# Fitting a minibinder to a charged and greasy surface

How can one small protein complement a surface that mixes arginines, nonpolar side chains and exposed backbone? Each calls for different chemistry, and a polar group that gives up its water needs a new partner. Here that surface belongs to a helix-turn-helix domain-containing protein, and the binder is a helical design of 86 residues.

Target: MNAAPLSSPRLQRVLALLRDGRPHTTRDIVRRARVMAVNACVAELRVHGAVIHCRARRVNGARRYYYTMLKEPKDG

Starting binder: QYISEDMSEKEFFKIVMKYFKKKVKKYAKKNGVSKKKAKEIIKFGKNILKKIAKTNFEELKELFYMSDEGAELMAEVVVDDFDEAN

All structures and effects on binding are computed predictions, not measurements. A script makes each mutant from the template, the best design so far. Mutated residues always belong to the binder.

## 1. Glu62→Ala/Val77→Glu

Problem: Glu62, in helix 3, hydrogen-bonds to target Thr26 and the target's Tyr65 backbone. Val77, in helix 4, nestles among target Val30, Arg34, Val35 and Met36. What happens when both change?

Solution: The predicted effect is strongly negative, with no reliable binding geometry. Lost hydrogen bonds and a charge in a greasy patch could both contribute.

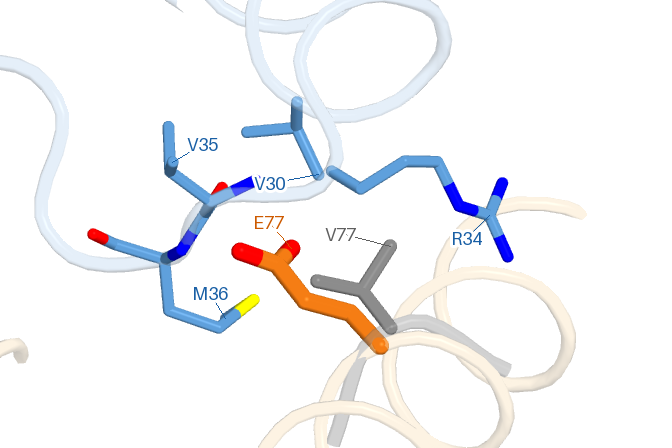
Val77→Glu overlaid on the template's pose, with the old side chain gray, the new one orange and target Val30, Arg34, Val35 and Met36 blue. These views use one predicted model apiece and draw its polar contacts as dashes; some don't hold up in repeat predictions, and the text doesn't count them.

## 2. Glu59→Thr/Glu62→Asn

Problem: Glu59, in helix 3, hydrogen-bonds to the target backbone at Val38 and Asn39, and both glutamates touch target Thr26. Can shorter, neutral residues substitute?

Solution: The mutant comes out behind in the prediction, its placement uncertain. Reach, charge or both may matter.

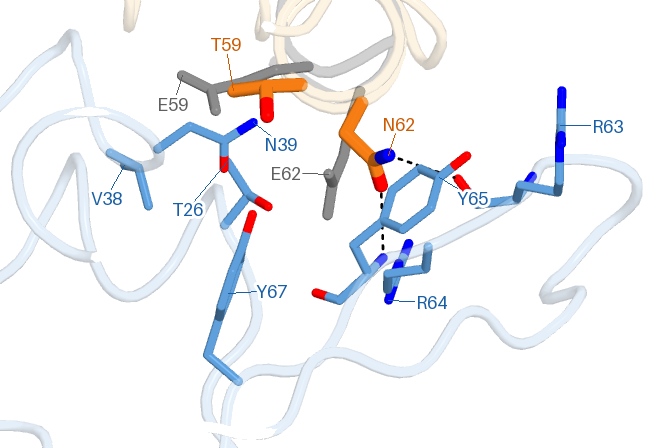
Glu59→Thr/Glu62→Asn near target Thr26, Val38, Asn39 and Tyr65.

## 3. Glu62→Ile/Glu76→Tyr/Val77→Tyr

Problem: Glu62 bonds to target Thr26, Glu76 forms a salt bridge with target Arg34, and Val77 touches that same arginine. How does a more hydrophobic set fare?

Solution: It is predicted to be highly deleterious. No dependable pose emerges, perhaps because polar contacts vanish while the rings crowd the interface.

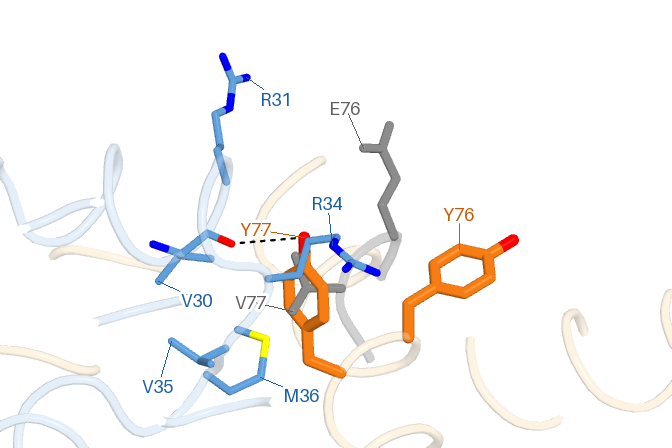
Glu76→Tyr/Val77→Tyr beside target Val30, Arg31, Arg34 and Met36.

## 4. Leu63→Phe/Val77→Leu

Problem: Leu63, in helix 3, rests against target Thr26, Arg27 and Val30, sharing the last with binder Val77. What if both grow but stay nonpolar?

Solution: The predicted effect is negative, and the docking is unresolved. The space around target Val30 may be tight.

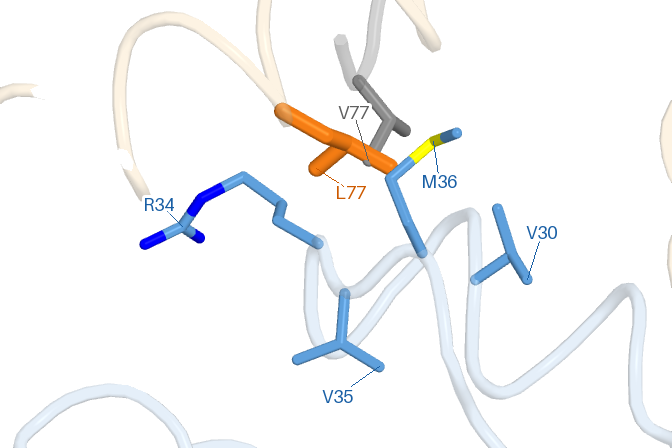
Val77→Leu among target Val30, Arg34, Val35 and Met36.

## 5. Glu59→Asp/Asp80→Thr

Problem: Glu59 reaches the backbone of target Val38 and Asn39, while Asp80, in helix 4, pairs with target Arg34. What follows from shortening one acid and removing the other?

Solution: This pair falls behind in the prediction, without a trustworthy pose. Aspartate may not span the gap, and threonine cannot form a salt bridge.

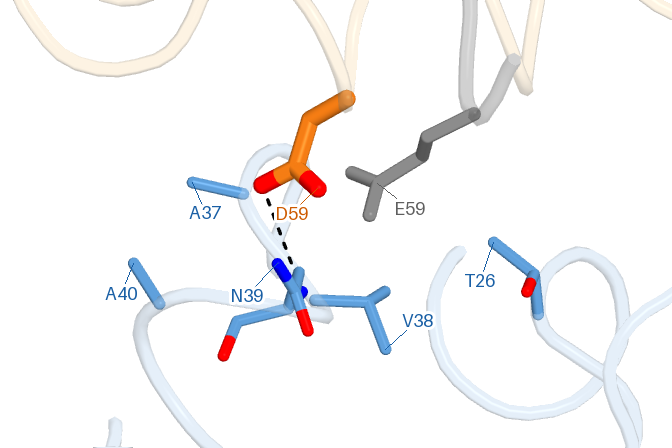
Glu59→Asp near target Thr26, Val38 and Asn39.

## 6. Glu5→Gln/Asp81→Glu

Problem: Neither Glu5, in a loop, nor Asp81, in helix 4, consistently touches the target. Do conservative changes here matter?

Solution: The mutant comes out far ahead in the prediction and becomes the template. Glu81 lies against target Val35 and hydrogen-bonds to the target's Met36 backbone. Binder Glu84 gains contact with target Pro9, although binder Ile48, Asn56 and Leu63 lose some packing. An extra methylene plausibly brings the acid at 81 within reach of the backbone, but Gln5 may also contribute.

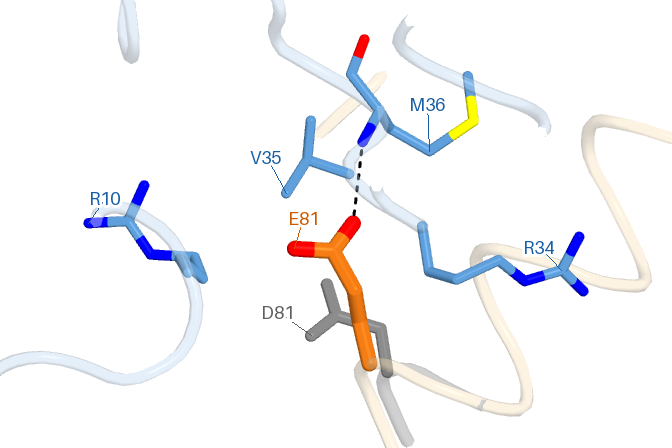
Asp81→Glu with target Arg10, Arg34, Val35 and Met36.

## 7. Glu9→Lys/Thr55→Ser

Problem: Glu9, in helix 1, and Thr55, in helix 2, also lack lasting target contacts. What do a reversed charge and a lost methyl do?

Solution: They are predicted to be neutral together, so the template stays. Neither new residue engages the target, which probably explains this.

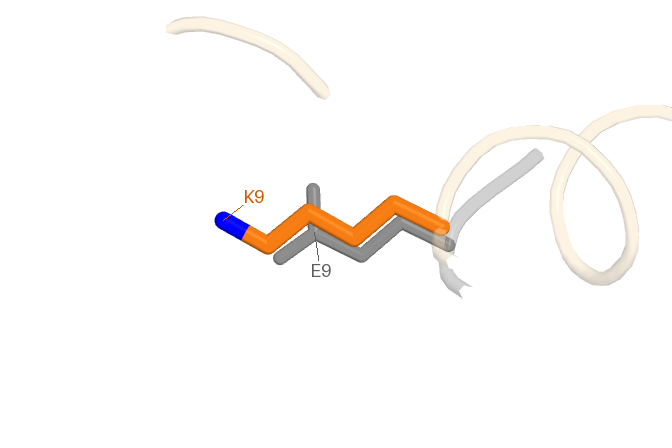
Glu9→Lys, with no target residue close enough to draw.

## 8. Glu62→Asn/Glu81→Gln

Problem: Glu62 bonds to target Thr26 and Tyr65, and Glu81 to the target's Met36 backbone. Can amides do these jobs?

Solution: The predicted effect is negative. Gln81 preserves its predecessor's contacts, whereas Asn62 switches to hydrogen bonds with target Arg27 and Arg63. That suggests trouble at 62, though the lost charge at 81 may count too.

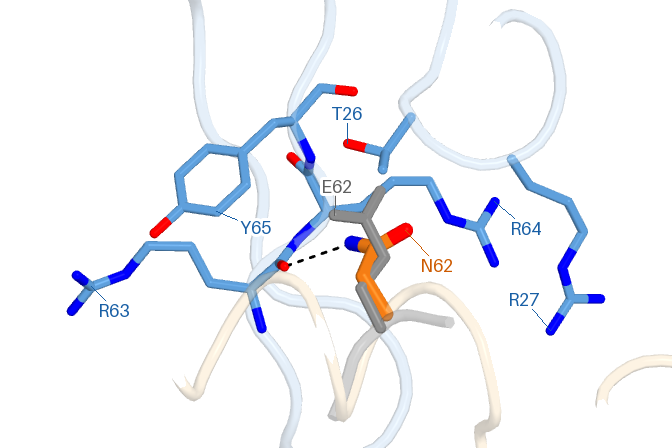
Glu62→Asn near target Thr26, Arg27, Arg63 and Tyr65.

## 9. Glu59→Asp/Glu62→Asn

Problem: Glu59 holds the target backbone at Val38 and Asn39, and Glu62 holds it at Tyr65. What if each is a carbon shorter?

Solution: The change is predicted to be deleterious. Asp59 bonds to target Thr26 instead, and Asn62 to the target's Arg63 backbone. These links apparently do not make up for the originals.

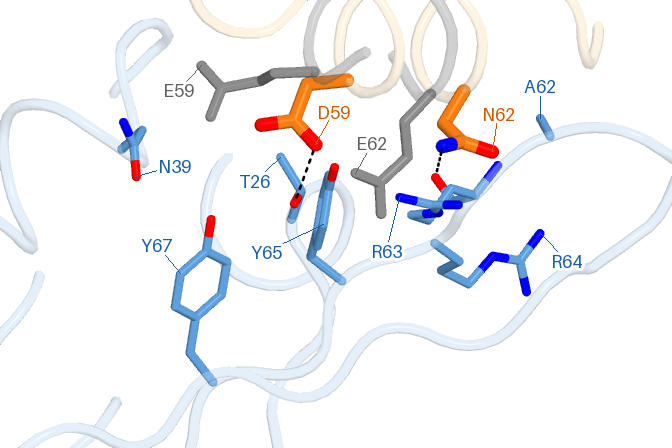
Glu59→Asp/Glu62→Asn with target Thr26, Asn39, Arg63 and Tyr65.

## 10. Asn56→Glu/Glu62→Lys

Problem: Loop residue Asn56 only grazes target Asn39, while Glu62 touches target Thr26 and Arg64. How does redistributing charge play out?

Solution: The mutant lands far behind in the prediction and cannot be placed reliably. Nearby target arginines may repel the lysine.

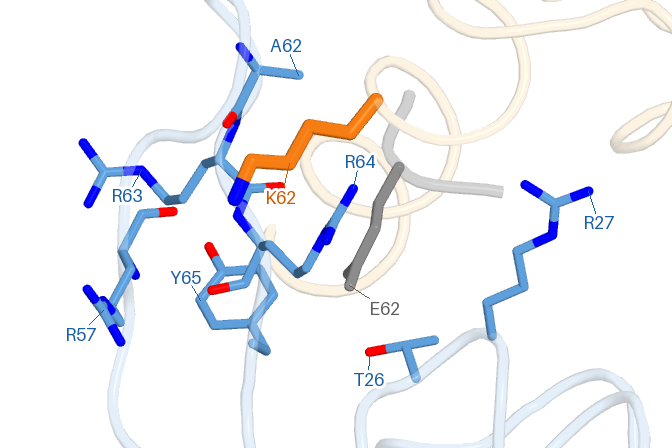
Glu62→Lys overlaid on the template's pose, near target Thr26, Arg27, Arg63 and Arg64.

## 11. Glu59→Trp/Val77→Trp

Problem: Glu59 bonds to target Val38 and Asn39, and Val77 contacts target Val30 and Met36. What does tryptophan do at both?

Solution: The predicted effect is strongly negative, leaving no credible pose. Indole cannot accept hydrogen bonds as a carboxylate does, and either ring may be too large.

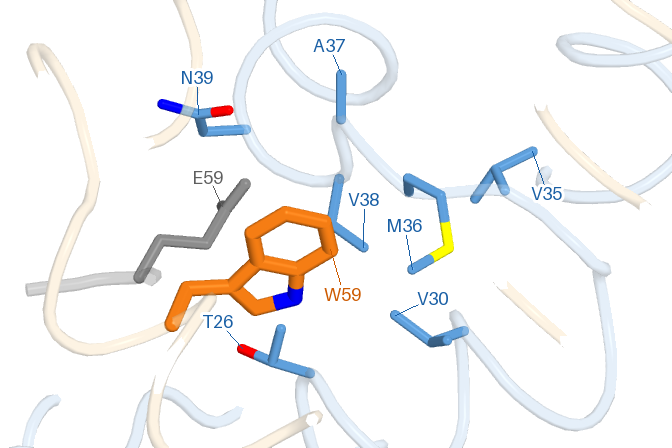
Glu59→Trp beside target Thr26, Ala37, Val38 and Asn39.

## 12. Glu62→Gly/Val77→Trp

Problem: Glu62 meets target Thr26, Arg64 and Tyr65, and Val77 faces the patch around target Val35. Can bulk move from one site to the other?

Solution: The trade is predicted to be very deleterious, and the arrangement is uncertain. Glycine removes side-chain contacts and may loosen helix 3, while tryptophan may overfill the patch.

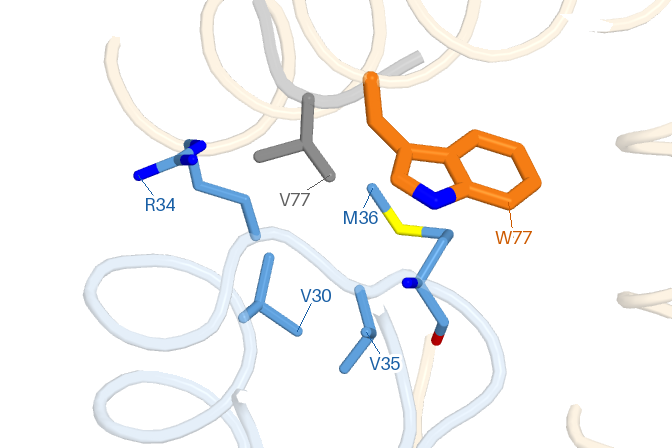
Val77→Trp with target Val30, Arg34, Val35 and Met36.

## 13. Glu81→Gln/Glu84→Gln

Problem: Glu81 bonds to the target's Met36 backbone. Glu84, a turn along helix 4, touches target Pro9 and pairs with target Arg13. What if their shapes stay but their charges go?

Solution: The mutant comes out far behind in the prediction, with no convincing docking. Since size hardly changes, negative charge probably matters here.

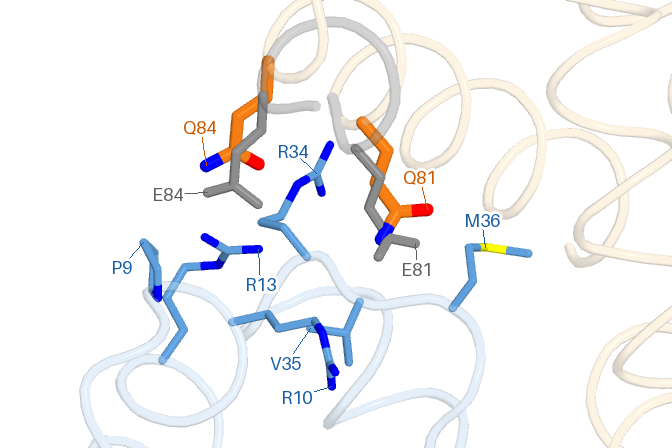
Glu81→Gln/Glu84→Gln near target Pro9, Arg10, Arg13 and Met36.

## 14. Ile52→Ala/Thr55→Ser/Ser67→Val

Problem: Ile52, in helix 2, leans on target Met36 and Ala37. Thr55 and helix 4 residue Ser67 have no regular target partner. What comes of changing all three?

Solution: The predicted effect is positive, and this becomes the template. Ala52 still touches target Ala37, and Ser55 hydrogen-bonds to target Asn39 and the target's Ala40 backbone. Binder Ile48 regains target Met36, while binder Glu59 and Glu62 lose their bonds to target Val38 and Thr26, respectively.

Ser55 made no such contacts in mutant 7, so trimming residue 52 may let helix 2 settle closer. Val67 has no consistent target contact, but no mutation can be credited alone.

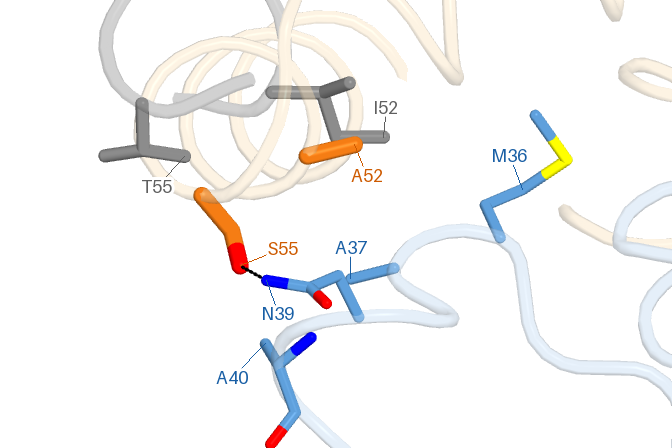
Ile52→Ala/Thr55→Ser beside target Met36, Ala37, Asn39 and Ala40.

## 15. Glu58→Asp/Glu59→Arg

Problem: Glu58, in helix 3, rests on target Tyr65. Glu59 now bonds to target Thr26, Tyr67 and the Asn39 backbone. How do a shorter acid and a long base compare?

Solution: They are predicted to be strongly deleterious. Asp58 gains a salt bridge with target Arg63, but Arg59 loses target Thr26 and Asn39, and binder Ser55 loses hydrogen bonds too. The site around 59 seems to prefer an acceptor.

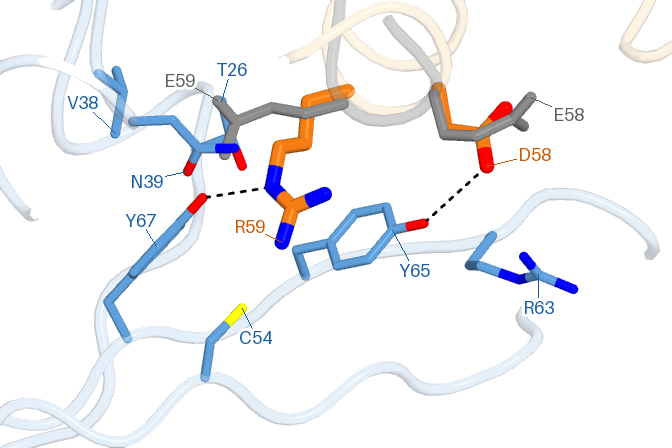
Glu58→Asp/Glu59→Arg with target Thr26, Asn39, Arg63, Tyr65 and Tyr67.

## 16. Lys51→Trp/Leu63→Trp/Glu81→Trp

Problem: Lys51, in helix 2, touches target Ala37 and Ala40 near the like-charged target Arg10. Leu63 contacts target Arg27 and Val30, and Glu81 bonds to target Met36. Do large aromatics suit these sites?

Solution: The prediction puts this mutant far behind, its position unresolved. Crowding or the missing acid may outweigh any relief of repulsion.

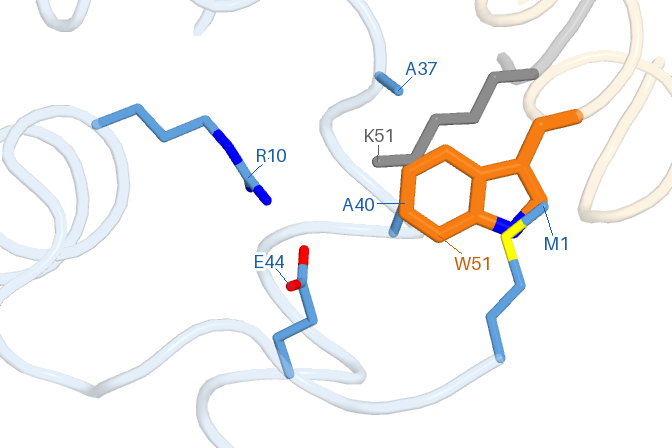
Lys51→Trp near target Arg10, Ala37, Ala40 and Glu44.

## 17. Glu81→Gln/Glu84→Ala

Problem: Glu81 still bonds to target Met36, and Glu84 contacts target Pro9 and Arg13. How does this template respond to an amide and a methyl?

Solution: The predicted effect is large and negative. Gln81 shifts to the target's Arg34 backbone, and Ala84 disengages. Losing the salt bridge to target Arg13 is a likely contributor, consistent with mutant 13.

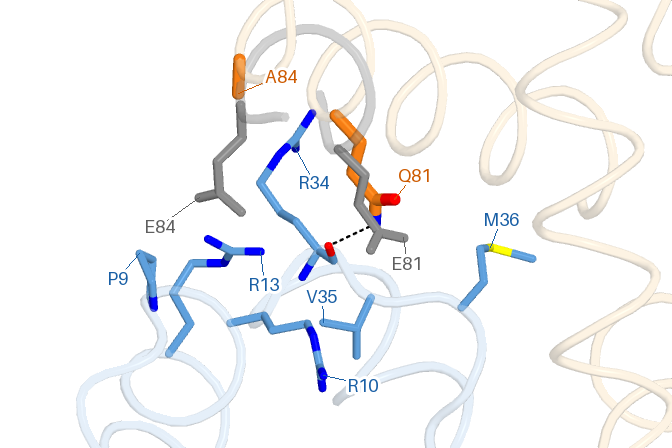
Glu81→Gln/Glu84→Ala with target Pro9, Arg13, Arg34 and Met36.

## 18. Ser55→Thr/Asn56→Asp/Glu59→Asn

Problem: Ser55 bonds to target Asn39 and Ala40, Asn56 touches target Asn39 and Tyr65, and Glu59 links target Thr26, Asn39 and Tyr67. Can the acid move into the loop?

Solution: The mutant comes out far behind in the prediction. Asp56 bonds to the target backbone from Val38 to Ala40, but Thr55 lacks serine's side-chain bonds, Asn59 releases target Asn39, and binder Glu81 trades target Met36 for Arg13. With gains as well as losses, the contacts do not readily explain so large a drop.

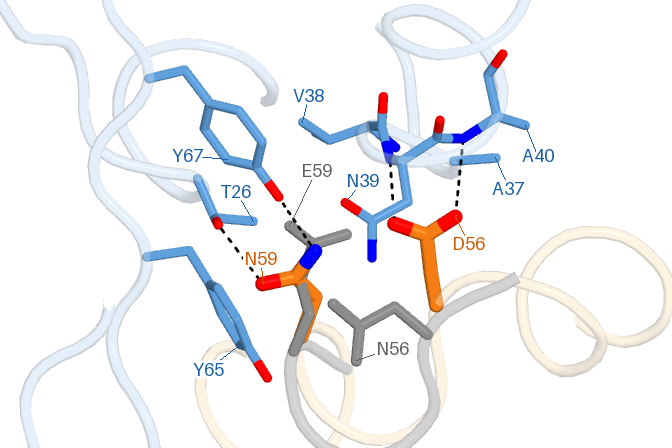
Asn56→Asp/Glu59→Asn near target Thr26, Val38, Asn39 and Ala40.

## 19. Ala52→Asp/Glu62→Trp

Problem: Ala52 touches target Ala37, while Glu62 now lies along target Ala62 and Arg63 and forms a salt bridge with target Arg64. What do an acid and an aromatic bring?

Solution: They are predicted to be highly deleterious, with no well-defined complex. Burying aspartate against a nonpolar neighbour and losing the salt bridge are both plausible costs.

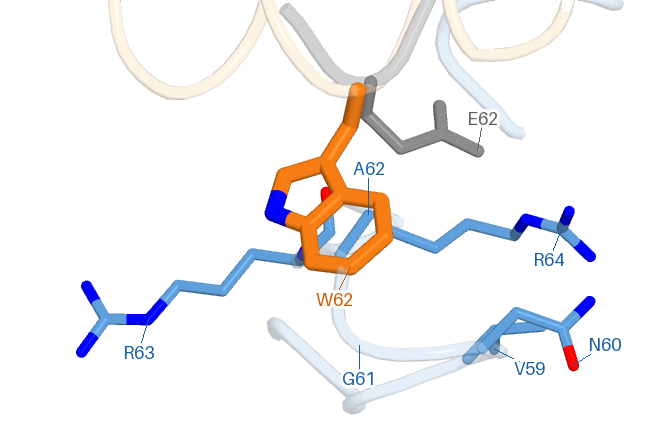
Glu62→Trp overlaid on the template's pose, beside target Gly61, Ala62, Arg63 and Arg64.

## What the predictions favor

The best design is mutant 14, far ahead of the start in predicted binding. It carries Glu5→Gln/Ile52→Ala/Thr55→Ser/Ser67→Val/Asp81→Glu.

Final binder: QYISQDMSEKEFFKIVMKYFKKKVKKYAKKNGVSKKKAKEIIKFGKNILKKAAKSNFEELKELFYMVDEGAELMAEVVVDEFDEAN

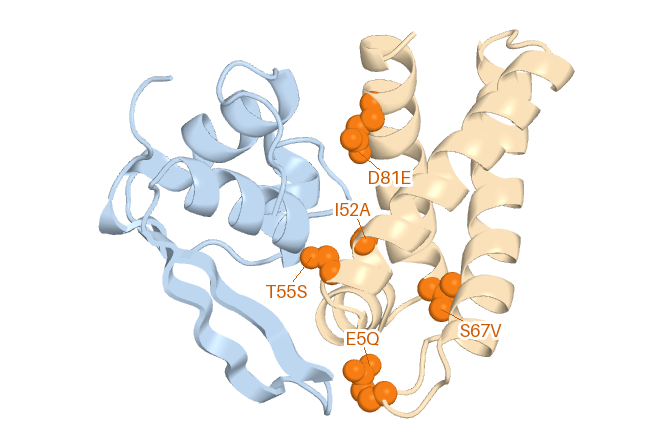
The final complex, with the target pale blue, the binder pale orange and side chains that differ from the start as orange spheres.

Because mutations always come in groups, preferences at single positions are inferences. The predictions favor a nonpolar centre, with binder Ile48, Phe64 and Met74 on target Met36, binder Leu63 and Leu73 on target Val30, and a compact binder Val77 touching both. On helix 2, they favor a small Ala52 together with a hydrogen-bonding Ser55.

Around that centre, they favor acids with enough reach: binder Glu59 and Glu81 for the target backbone at Asn39 and Met36, and binder Glu62, Asp80 and Glu84 for target Arg64, Arg34 and Arg13, respectively. They disfavor combinations that shorten, neutralize or reverse these acids, put charge at binder position 52 or 77, or bring large aromatics into the interface.